# Refining a nanobody against a hydrogenase maturation protease

The surface this nanobody covers, on a hydrogenase maturation protease from Chlamydiota, consists of two helical stretches and their neighboring loops. It mixes nonpolar side chains with acidic ones and with accessible backbone groups. All structures and binding outcomes described here are computed predictions, not measurements.

Target sequence: MSEIIVVGIGNPARGDDAAGWAVIDKLEKRIPEEIELSKQRGDFSALMEIFASHDSVYLVDACLSDAPPGSWKRLDGLQEALKVEKKETSTHALSIPEAIALSRELDQLPKTLIIYAIAGSSFQITSGLSPAVAGKIESIARSILNEKEIQACMKKV

Starting nanobody: QVQLVESGGGLVQPGGSLRLSCAASGSILRVLGSGWYRQAPGKQRELVAHILLSGEIYYADSVKGRFTISRDNAKNTVYLQMNSLKPEDTAVYYCNEFYVTSIGPRRAKLNLFDSWGQGTQVTVSS

Co-folded model of the target and the binder:
């Protein structure tokens, strides 16, 4: 298990719900080898296991939002008042905030938990990313590459 | 292993009430969430209500205001109070417990489990 993991959350068959996985694809061969990349469907038990087993977790997830499609935010998942809208991509009723809350109760949160939340426009079973979301995938990947921990791994002596 | 025993189902007239209970026994370190699901013939199992260790409670829209979930931690028992029952509530009701049996050091696998009861029939008919 590496100390640092970047997790793309989503479902590639549901339009903009593929955004997290697309960001992971952009990071391949660009991110240091010691940093783990993972694609997940986002069920809460898998997330809780990831939280418990890594020191630093970076999540990328598309959400329903009133914000313009393709806009995105970097959220500190360890802060209170985290608000990420639910997605109906699994059989479990729990969401990312609920997985965080349960992991906090167990004292099994990572030291760093960052969420890149992407506003999606369509989550229908159709095709790939909307143009607005597709146009932002690279900028999100670059923001992840610029994380201090990840930059430190890239800057070898 | 955790064993779940549901009780309190039965036949009731529309507008009536039932209280379901689900007692958990076995090796549990911490219950993270308890829930009630139901499955009518020919339909998928659906979440009715859940209550989490964090204190969060959820109800399906179809039962909100009529059903109440609660938990007695001392008895390791979750309840579903069902009021103003409708024929549409007819189903087999299953309890679910989401829990850990142990917590190892960090960087070790966290052992998370789901357990399900056998189900109890609720029939709302005149």
């Amino acid at each position: 298990m590496s100390e640092i993991i970047v997790v793309g959350i989503g479902n590639p068959a549901r339009g903009d719900d593929a955004a997290g996985w697309a960001v992971i694809d952009k990071l391949e061969k660009r991110i240091p080898e010691e940093i783990e990349l993972s694609k997940q469907r986002g069920d809460f038990s898998a997330l809780m296991e990831i939280f418990a087993s890594h020191d630093s977790v970076y999540l990328v997830d598309a959400c329903l939002s009133d914000a313009p499609p393709g806009s995105w935010k970097r959220l500190d998942g360890l802060q209170e008042a985290l608000k990420v809208e639910k997605k109906e991509t699994s059989t479990h009723a729990l969401s990312i905030p609920e997985a965080i809350a349960l992991s906090r109760e167990l004292d099994q949160l990572p030291k760093t938990l960052i969420i890149y939340a992407i506003a999606g426009s369509s989550f229908q079973i159709t095709s790939g990313l909307s143009p607005a979301v597709a146009g932002k995938i690279e900028s999100i990947a670059r923001s992840i590459l610029n994380e201090k921990e990840i930059q430190a791994c890239m800057k070898k002596v | 292993q955790v064993q779940l025993v549901e009780s309190g189902g039965g036949l009731v007239q529309p507008g009536g009430s039932l209280r379901l209970s689900c007692a958990a026994s076995g090796s549990i370190l911490r219950v993270l969430g308890s829930g009630w699901y139901r499955q009518a013939p020919g339909k998928q199992r659906e979440l009715v209500a859940h209550i989490l260790l964090s204190g969060e409670i959820y109800y399906a829209d179809s039962v909100k205001g009529r059903f109440t979930i609660s938990r007695d931690n001392a008895k390791n028992t979750v309840y579903l109070q069902m009021n103003s029952l409708k024929p549409e509530d007819t189903a087999v009701y299953y309890c679910n417990e989401f829990y850990v049996t142990s917590i190892g050091p960090r960087r070790a696998k966290l052992n998370l489990f789901d357990s399900w009861g056998q189900g109890t029939q609720v029939t709302v008919s005149s």

Residues are numbered sequentially along each chain, not by an antibody convention. Every replacement is in the nanobody, and each design is compared with the parent sequence, meaning the best one so far.

## Design 1: L53Y+S54M+L110N

In CDR2, Leu53 rests against target Glu105, while Ser54 only grazes Ala101, Leu102 and Glu105. Leu110 in CDR3 packs against target Ala52 and hydrogen-bonds to Glu49 through its backbone.

Predicted binding is much weaker, and no reliable pose emerges. Larger CDR2 side chains may crowd the helix, or polar asparagine may suit Ala52 poorly. The starting sequence remains the parent.

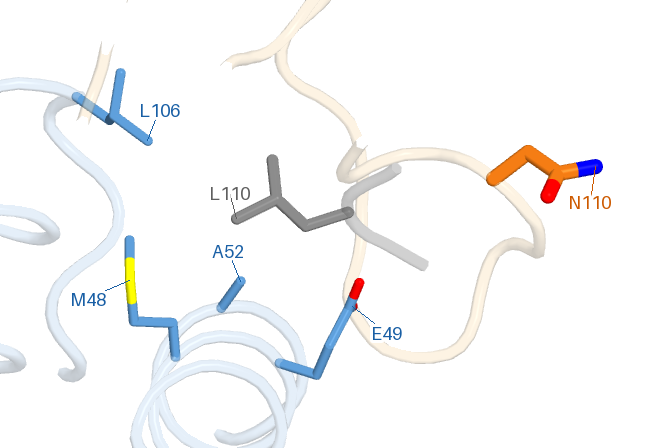
L110N is overlaid on the parent's pose near target Met48, Glu49, Ala52 and Leu106, with the old side chain gray, the new one orange and target residues blue. Each close-up shows one of several predicted models, with close polar atoms joined by dashes; the discussion ignores those that don't recur across predictions.

## Design 2: R107K+N111Y+D114P

Nanobody Arg107 forms a salt bridge with target Asp55, touches Glu3 and hydrogen-bonds to the backbones of Met1 and Ala52. Asn111 brushes target Glu49, and Asp114 has no lasting contact.

This design underperforms badly in silico and is dropped, with no dependable complex to inspect. Lysine keeps the positive charge, so the cause may lie elsewhere, perhaps in proline restricting the CDR3 backbone.

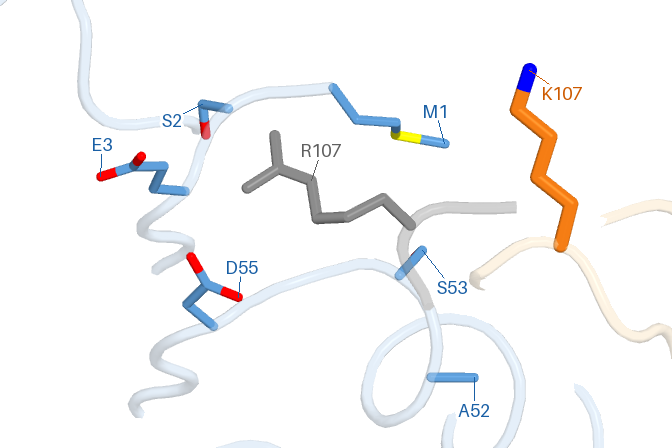
R107K is superimposed on the parent's pose beside target Glu3, Ala52 and Asp55.

## Design 3: L32T+E56Q+R107N

Leu32 in CDR1 packs against target Leu106, and Glu56 in CDR2 lies against the like-charged target Glu98. Arg107 again gives up the side chain that reaches Asp55.

The result is far weaker predicted binding and an uncertain pose, so the parent stays. Glutamine should relieve charge repulsion, but any benefit may be outweighed by the smaller, more polar threonine facing Leu106.

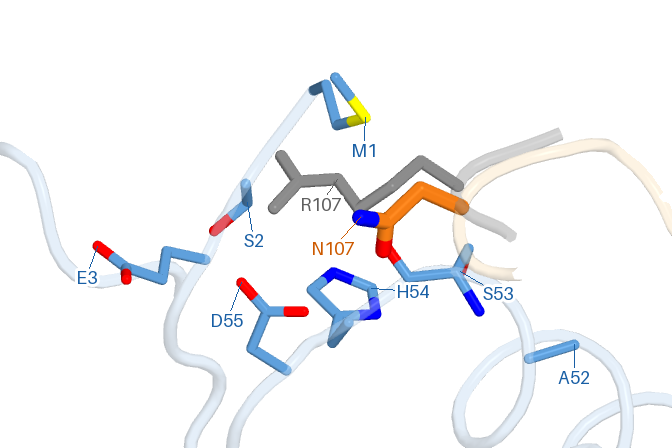
R107N is shown with target Met1, Glu3, Ala52 and Asp55.

## Design 4: H50Y+F98G+D114K

Nanobody His50 contacts target Ala93 and Leu94, while Phe98 covers Phe44, Ser45 and Met48. Asp114 makes no steady contact.

In silico, the variant falls far below the parent and is discarded. It cannot be placed with confidence. Glycine could leave the nonpolar patch around Phe44 uncovered and loosen CDR3, although the other replacements may also contribute.

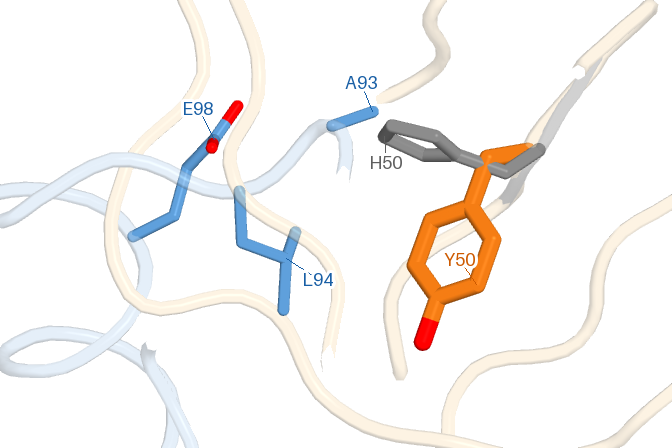
H50Y is laid onto the parent's pose next to target Ala93, Leu94 and Glu98.

## Design 5: F98K+L112F

Both positions face the same target helix: Phe98 touches Phe44, Ser45 and Met48, and Leu112 touches Ser45 and Glu49.

Predicted binding drops sharply, and the parent is kept. The pair trades one ring for a flexible, charged chain and adds another ring nearby. With no trustworthy pose, the failure of this combination says little about either replacement alone.

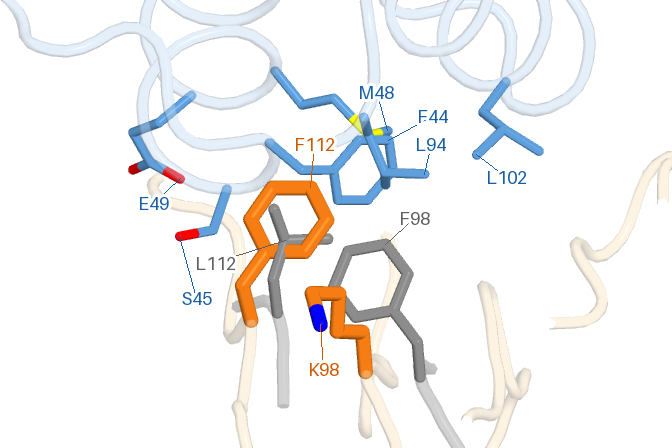
L112F and F98K appear with target Phe44, Ser45, Met48, Glu49 and Leu94.

## Design 6: S54N+Y58E+R106V

Nanobody Ser54 lightly touches the helix around target Ala101, and Tyr58 barely reaches Lys86. Arg106 packs against target Ala52 and hydrogen-bonds to the backbones of Phe51, Ala52, His54, Gln108 and Leu109.

The design strongly underperforms in silico, lacks a credible pose and is set aside. Arginine's guanidinium group can donate hydrogen bonds to several backbone carbonyls, which valine's side chain cannot do. That loss is a plausible cause, though it is not tested alone.

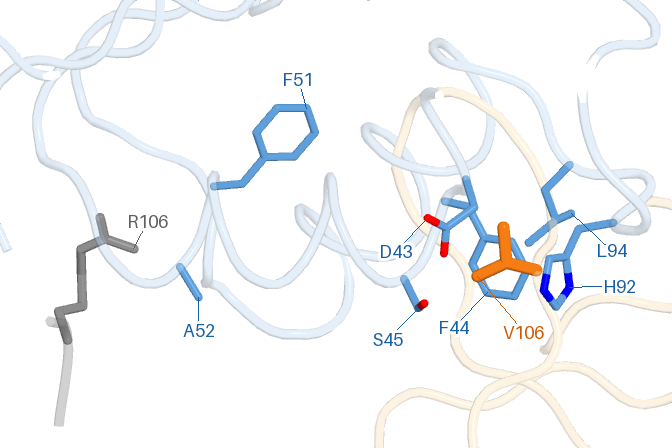
R106V is overlaid on the parent's pose, with target Phe44, Phe51 and Ala52 among the residues drawn.

## Design 7: N111Y+L112Y

These CDR3 neighbors lie by target Glu49, which Asn111 skims and Leu112 packs against, along with Ser45.

Binding is predicted to be much weaker, leaving the parent unchanged. No convincing pose is found. N111Y also appears in design 2, which casts suspicion on it, but burying a hydroxyl group at position 112 could also be costly.

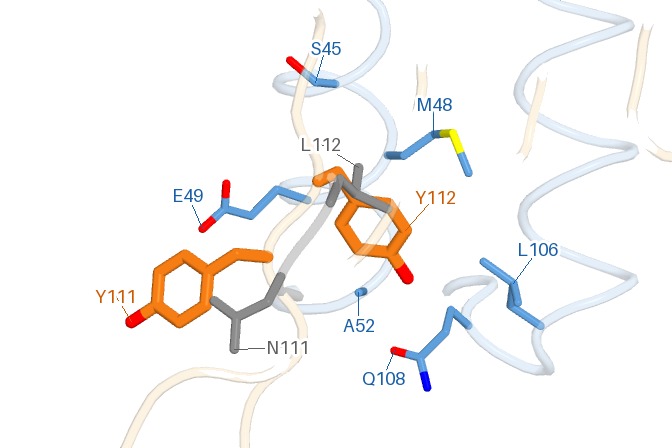
L112Y and N111Y are drawn near target Ser45, Met48 and Glu49.

## Design 8: I103S+L110K

Nanobody Ile103 lies against target Leu106 and Gln108. Leu110 covers target Ala52 and makes its backbone hydrogen bond to Glu49.

This pair underperforms by a wide margin in silico and is not kept. Its pose is unresolved, but replacing two hydrophobic side chains with polar or charged ones probably weakens the packing over Leu106 and Ala52.

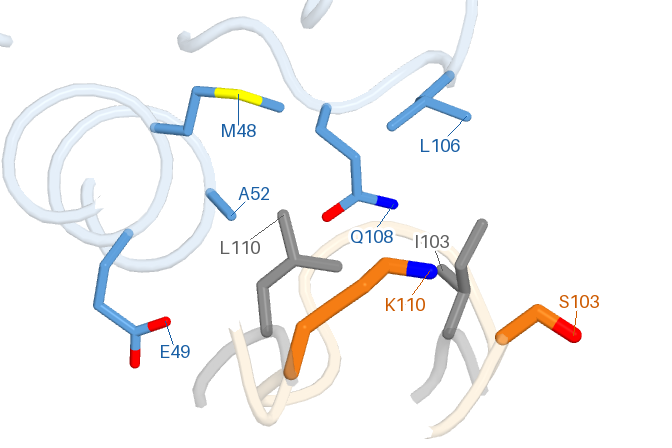
L110K and I103S are shown with target Glu49, Ala52, Leu106 and Gln108.

## Design 9: G33I+L112F

Gly33 in CDR1 has no side chain and no steady contact with the target. Leu112 sits against target Ser45 and Glu49.

Predicted binding is much stronger, and this design becomes the parent sequence. Ile33 packs against target Phe44, Leu94 and Leu102, apparently filling a hydrophobic space that glycine leaves open. Phe112 retains the leucine's contacts and adds Met48.

Elsewhere, nanobody Tyr58 gains target His92, Leu52 loses Leu94, and Arg107 shifts from Glu3 to Ser53. Since L112F is also present in design 5, it does not ensure a gain. Ile33 is an attractive explanation, but the credit belongs to the pair.

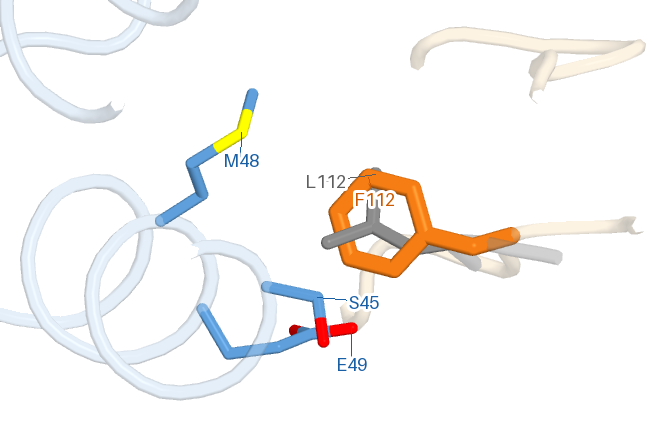
L112F is shown against target Ser45, Met48 and Glu49.

## Design 10: Y58I+L110W

In the new parent, Tyr58 packs against target His92, and Leu110 still contacts Glu49 and Ala52.

The variant fares far worse in silico, with no reliable pose, and is dropped. Isoleucine may fall short of His92, or tryptophan may be too bulky for the space beside Ala52.

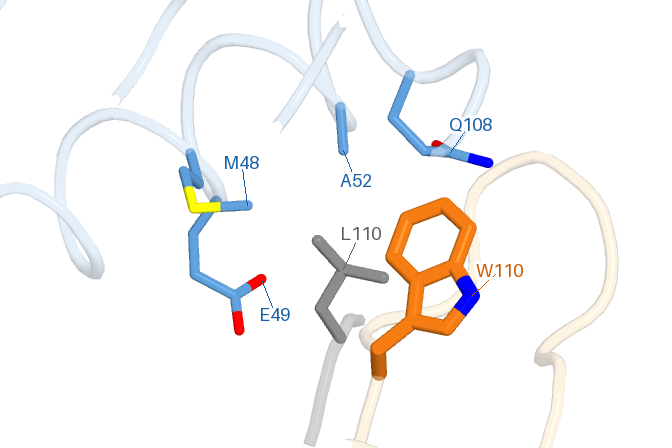
L110W is superimposed on the parent's pose near target Met48, Glu49, Ala52 and Gln108.

## Design 11: I103H+L110A

Nanobody Ile103 contacts target Leu106 and Gln108, while Leu110 lies over Ala52, next to Glu49.

Much weaker predicted binding leaves design 9 as the parent. The pose is uncertain, but histidine is more polar than isoleucine, and alanine covers less surface than leucine. As in design 8, lost hydrophobic packing is a reasonable inference.

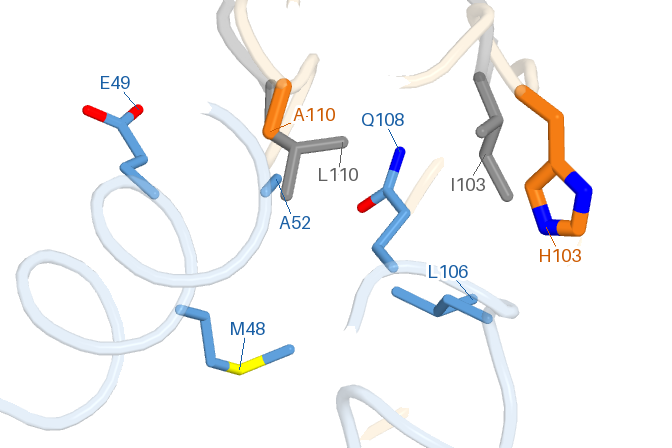
L110A and I103H appear beside target Met48, Ala52, Leu106 and Gln108.

## Design 12: R106L+R107N+L110Y

Nanobody Arg106 hydrogen-bonds to the backbones of target Phe51, His54, Gln108 and Leu109. Arg107 contacts Ser53 and pairs backbone to backbone with Ala52, which Leu110 also touches.

In silico, this design underperforms severely and is discarded. No dependable pose results. Leucine, like valine before it, cannot reproduce Arg106's hydrogen bonds, although the three replacements cannot be judged separately.

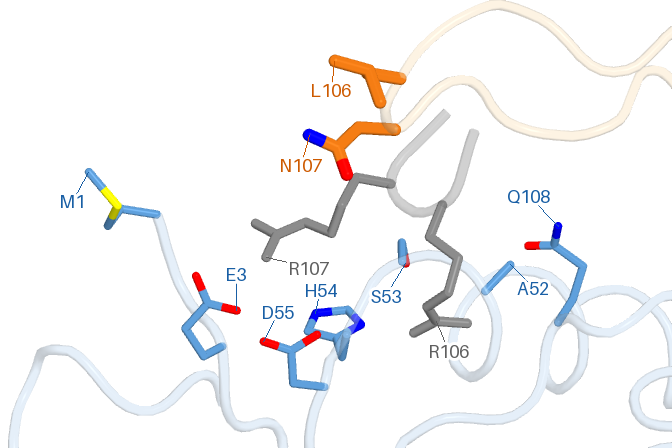
R106L and R107N are laid onto the parent's pose near target Ala52, Ser53, His54, Asp55 and Gln108.

## Design 13: S54G+F98K+R107G

Nanobody Ser54 now packs against target Ala101, and Phe98 against Phe44 and Ser45. Arg107 touches target Ser53 and hydrogen-bonds to the backbones of Ala52 and Ser53.

The design outperforms the parent in silico and takes its place. Gly54 only brushes target Glu105. Lys98 packs against Phe44 and Leu94, presumably through its hydrocarbon stem. Gly107 keeps the backbone bond to Ala52, suggesting that this position needs no side chain.

Nanobody Arg106 gains a salt bridge to target Asp55, Leu32 reaches Leu102, and Leu110 reaches Met48. Glu56 no longer lies close to the like-charged Glu98, while Ile103 and Arg106 lose their contacts with Gln108. The improved charge pairing may explain the gain, but no replacement is isolated. F98K fares poorly in design 5, so its effect may depend on neighbors such as Ile33.

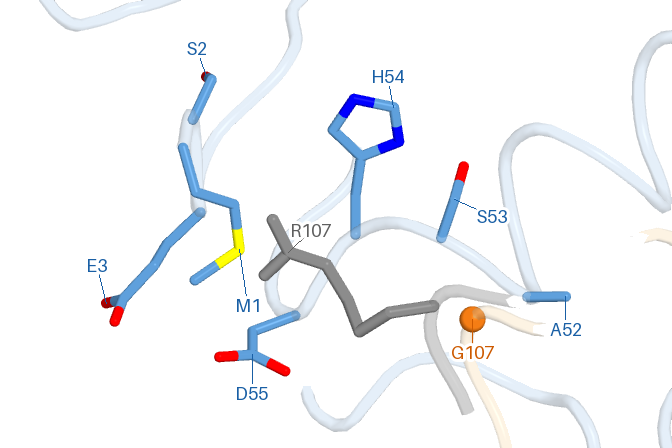
R107G is shown with target Ala52, Ser53, His54 and Asp55.

## Design 14: K98A+G107K+L110F

Nanobody Lys98 packs against target Phe44 and Leu94, and Gly107 bonds to the Ala52 backbone. Leu110 contacts Met48 and Glu49.

Predicted binding is weaker, so design 13 remains the parent. Ala98 barely reaches Phe44. Lys107 keeps the backbone bond and adds Ser53, while Phe110 extends to target Ala52, Leu106 and Gln108. Arg106 regains its hydrogen bond to Gln108 but loses the Asp55 salt bridge. The added contacts apparently fail to make up for that loss and the thinner packing at position 98.

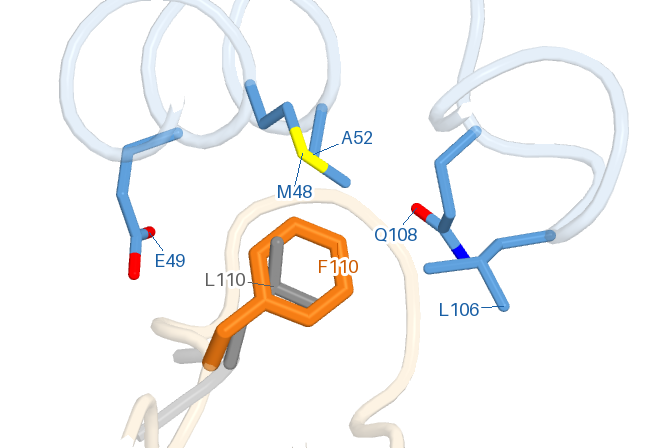
L110F is drawn among target Met48, Glu49, Ala52, Leu106 and Gln108.

## Design 15: L52Y+G104D+R106Y

Nanobody Leu52 packs against target Glu98 and Leu102, and the Gly104 backbone hydrogen-bonds to Gln108. Arg106 engages Asp55 and the backbones of Phe51, Ala52 and His54.

This variant underperforms heavily in silico, gives no credible pose and is not kept. Tyrosine at 106 lacks the charge needed for the salt bridge. Aspartate may also strain the loop at 104, and Tyr52 may crowd the helix.

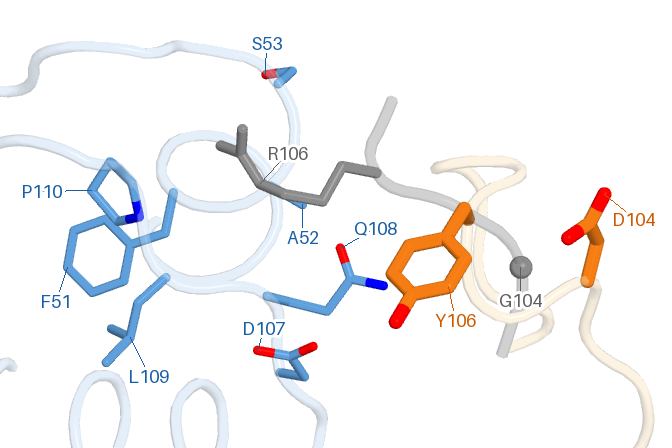
R106Y and G104D are overlaid on the parent's pose near target Phe51, Ala52, Asp107 and Gln108.

## The resulting nanobody: G33I+S54G+F98K+R107G+L112F

Design 13 is the best overall. Its predicted binding is much stronger than that of the starting nanobody, and its interface is modeled with confidence.

Final sequence: QVQLVESGGGLVQPGGSLRLSCAASGSILRVLISGWYRQAPGKQRELVAHILLGGEIYYADSVKGRFTISRDNAKNTVYLQMNSLKPEDTAVYYCNEKYVTSIGPRGAKLNFFDSWGQGTQVTVSS

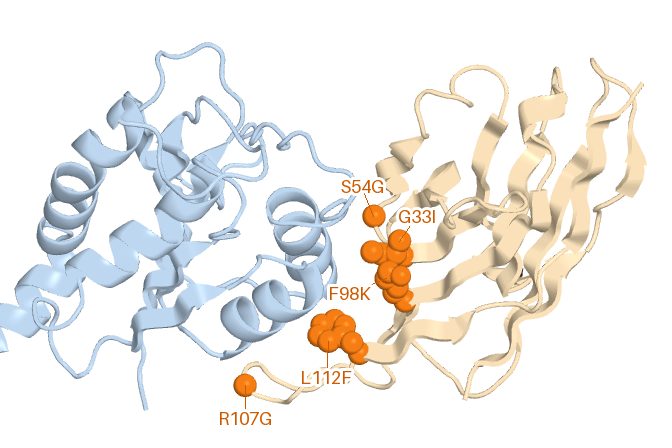
The whole final complex is shown with the target pale blue, the nanobody pale orange and the side chains that differ from the start as orange spheres.

## What this target wants from a binder

The predictions favor hydrophobic coverage of target Phe44, Met48, Leu94, Leu102 and Leu106. Nanobody Ile33 and Leu32 supply much of it, supported by Leu52, Leu53 and Ile103, with Leu110 and Phe112 along the helix bearing Met48. Position 98 appears to need enough length to reach Phe44, and lysine serves when Ile33 is present.

At the polar edge, they favor Arg106, which engages target Asp55 and the backbone around Ala52. Glycine suffices at 107, where the lasting contact is through the backbone, and is accepted at 54.

The predictions argue against replacing Arg106, exchanging Leu110, making position 103 polar, putting tyrosine at 111 or cutting position 98 down to glycine or alanine. Each of these changes appears only in combination with others, so the cautions apply most firmly to the combinations tested.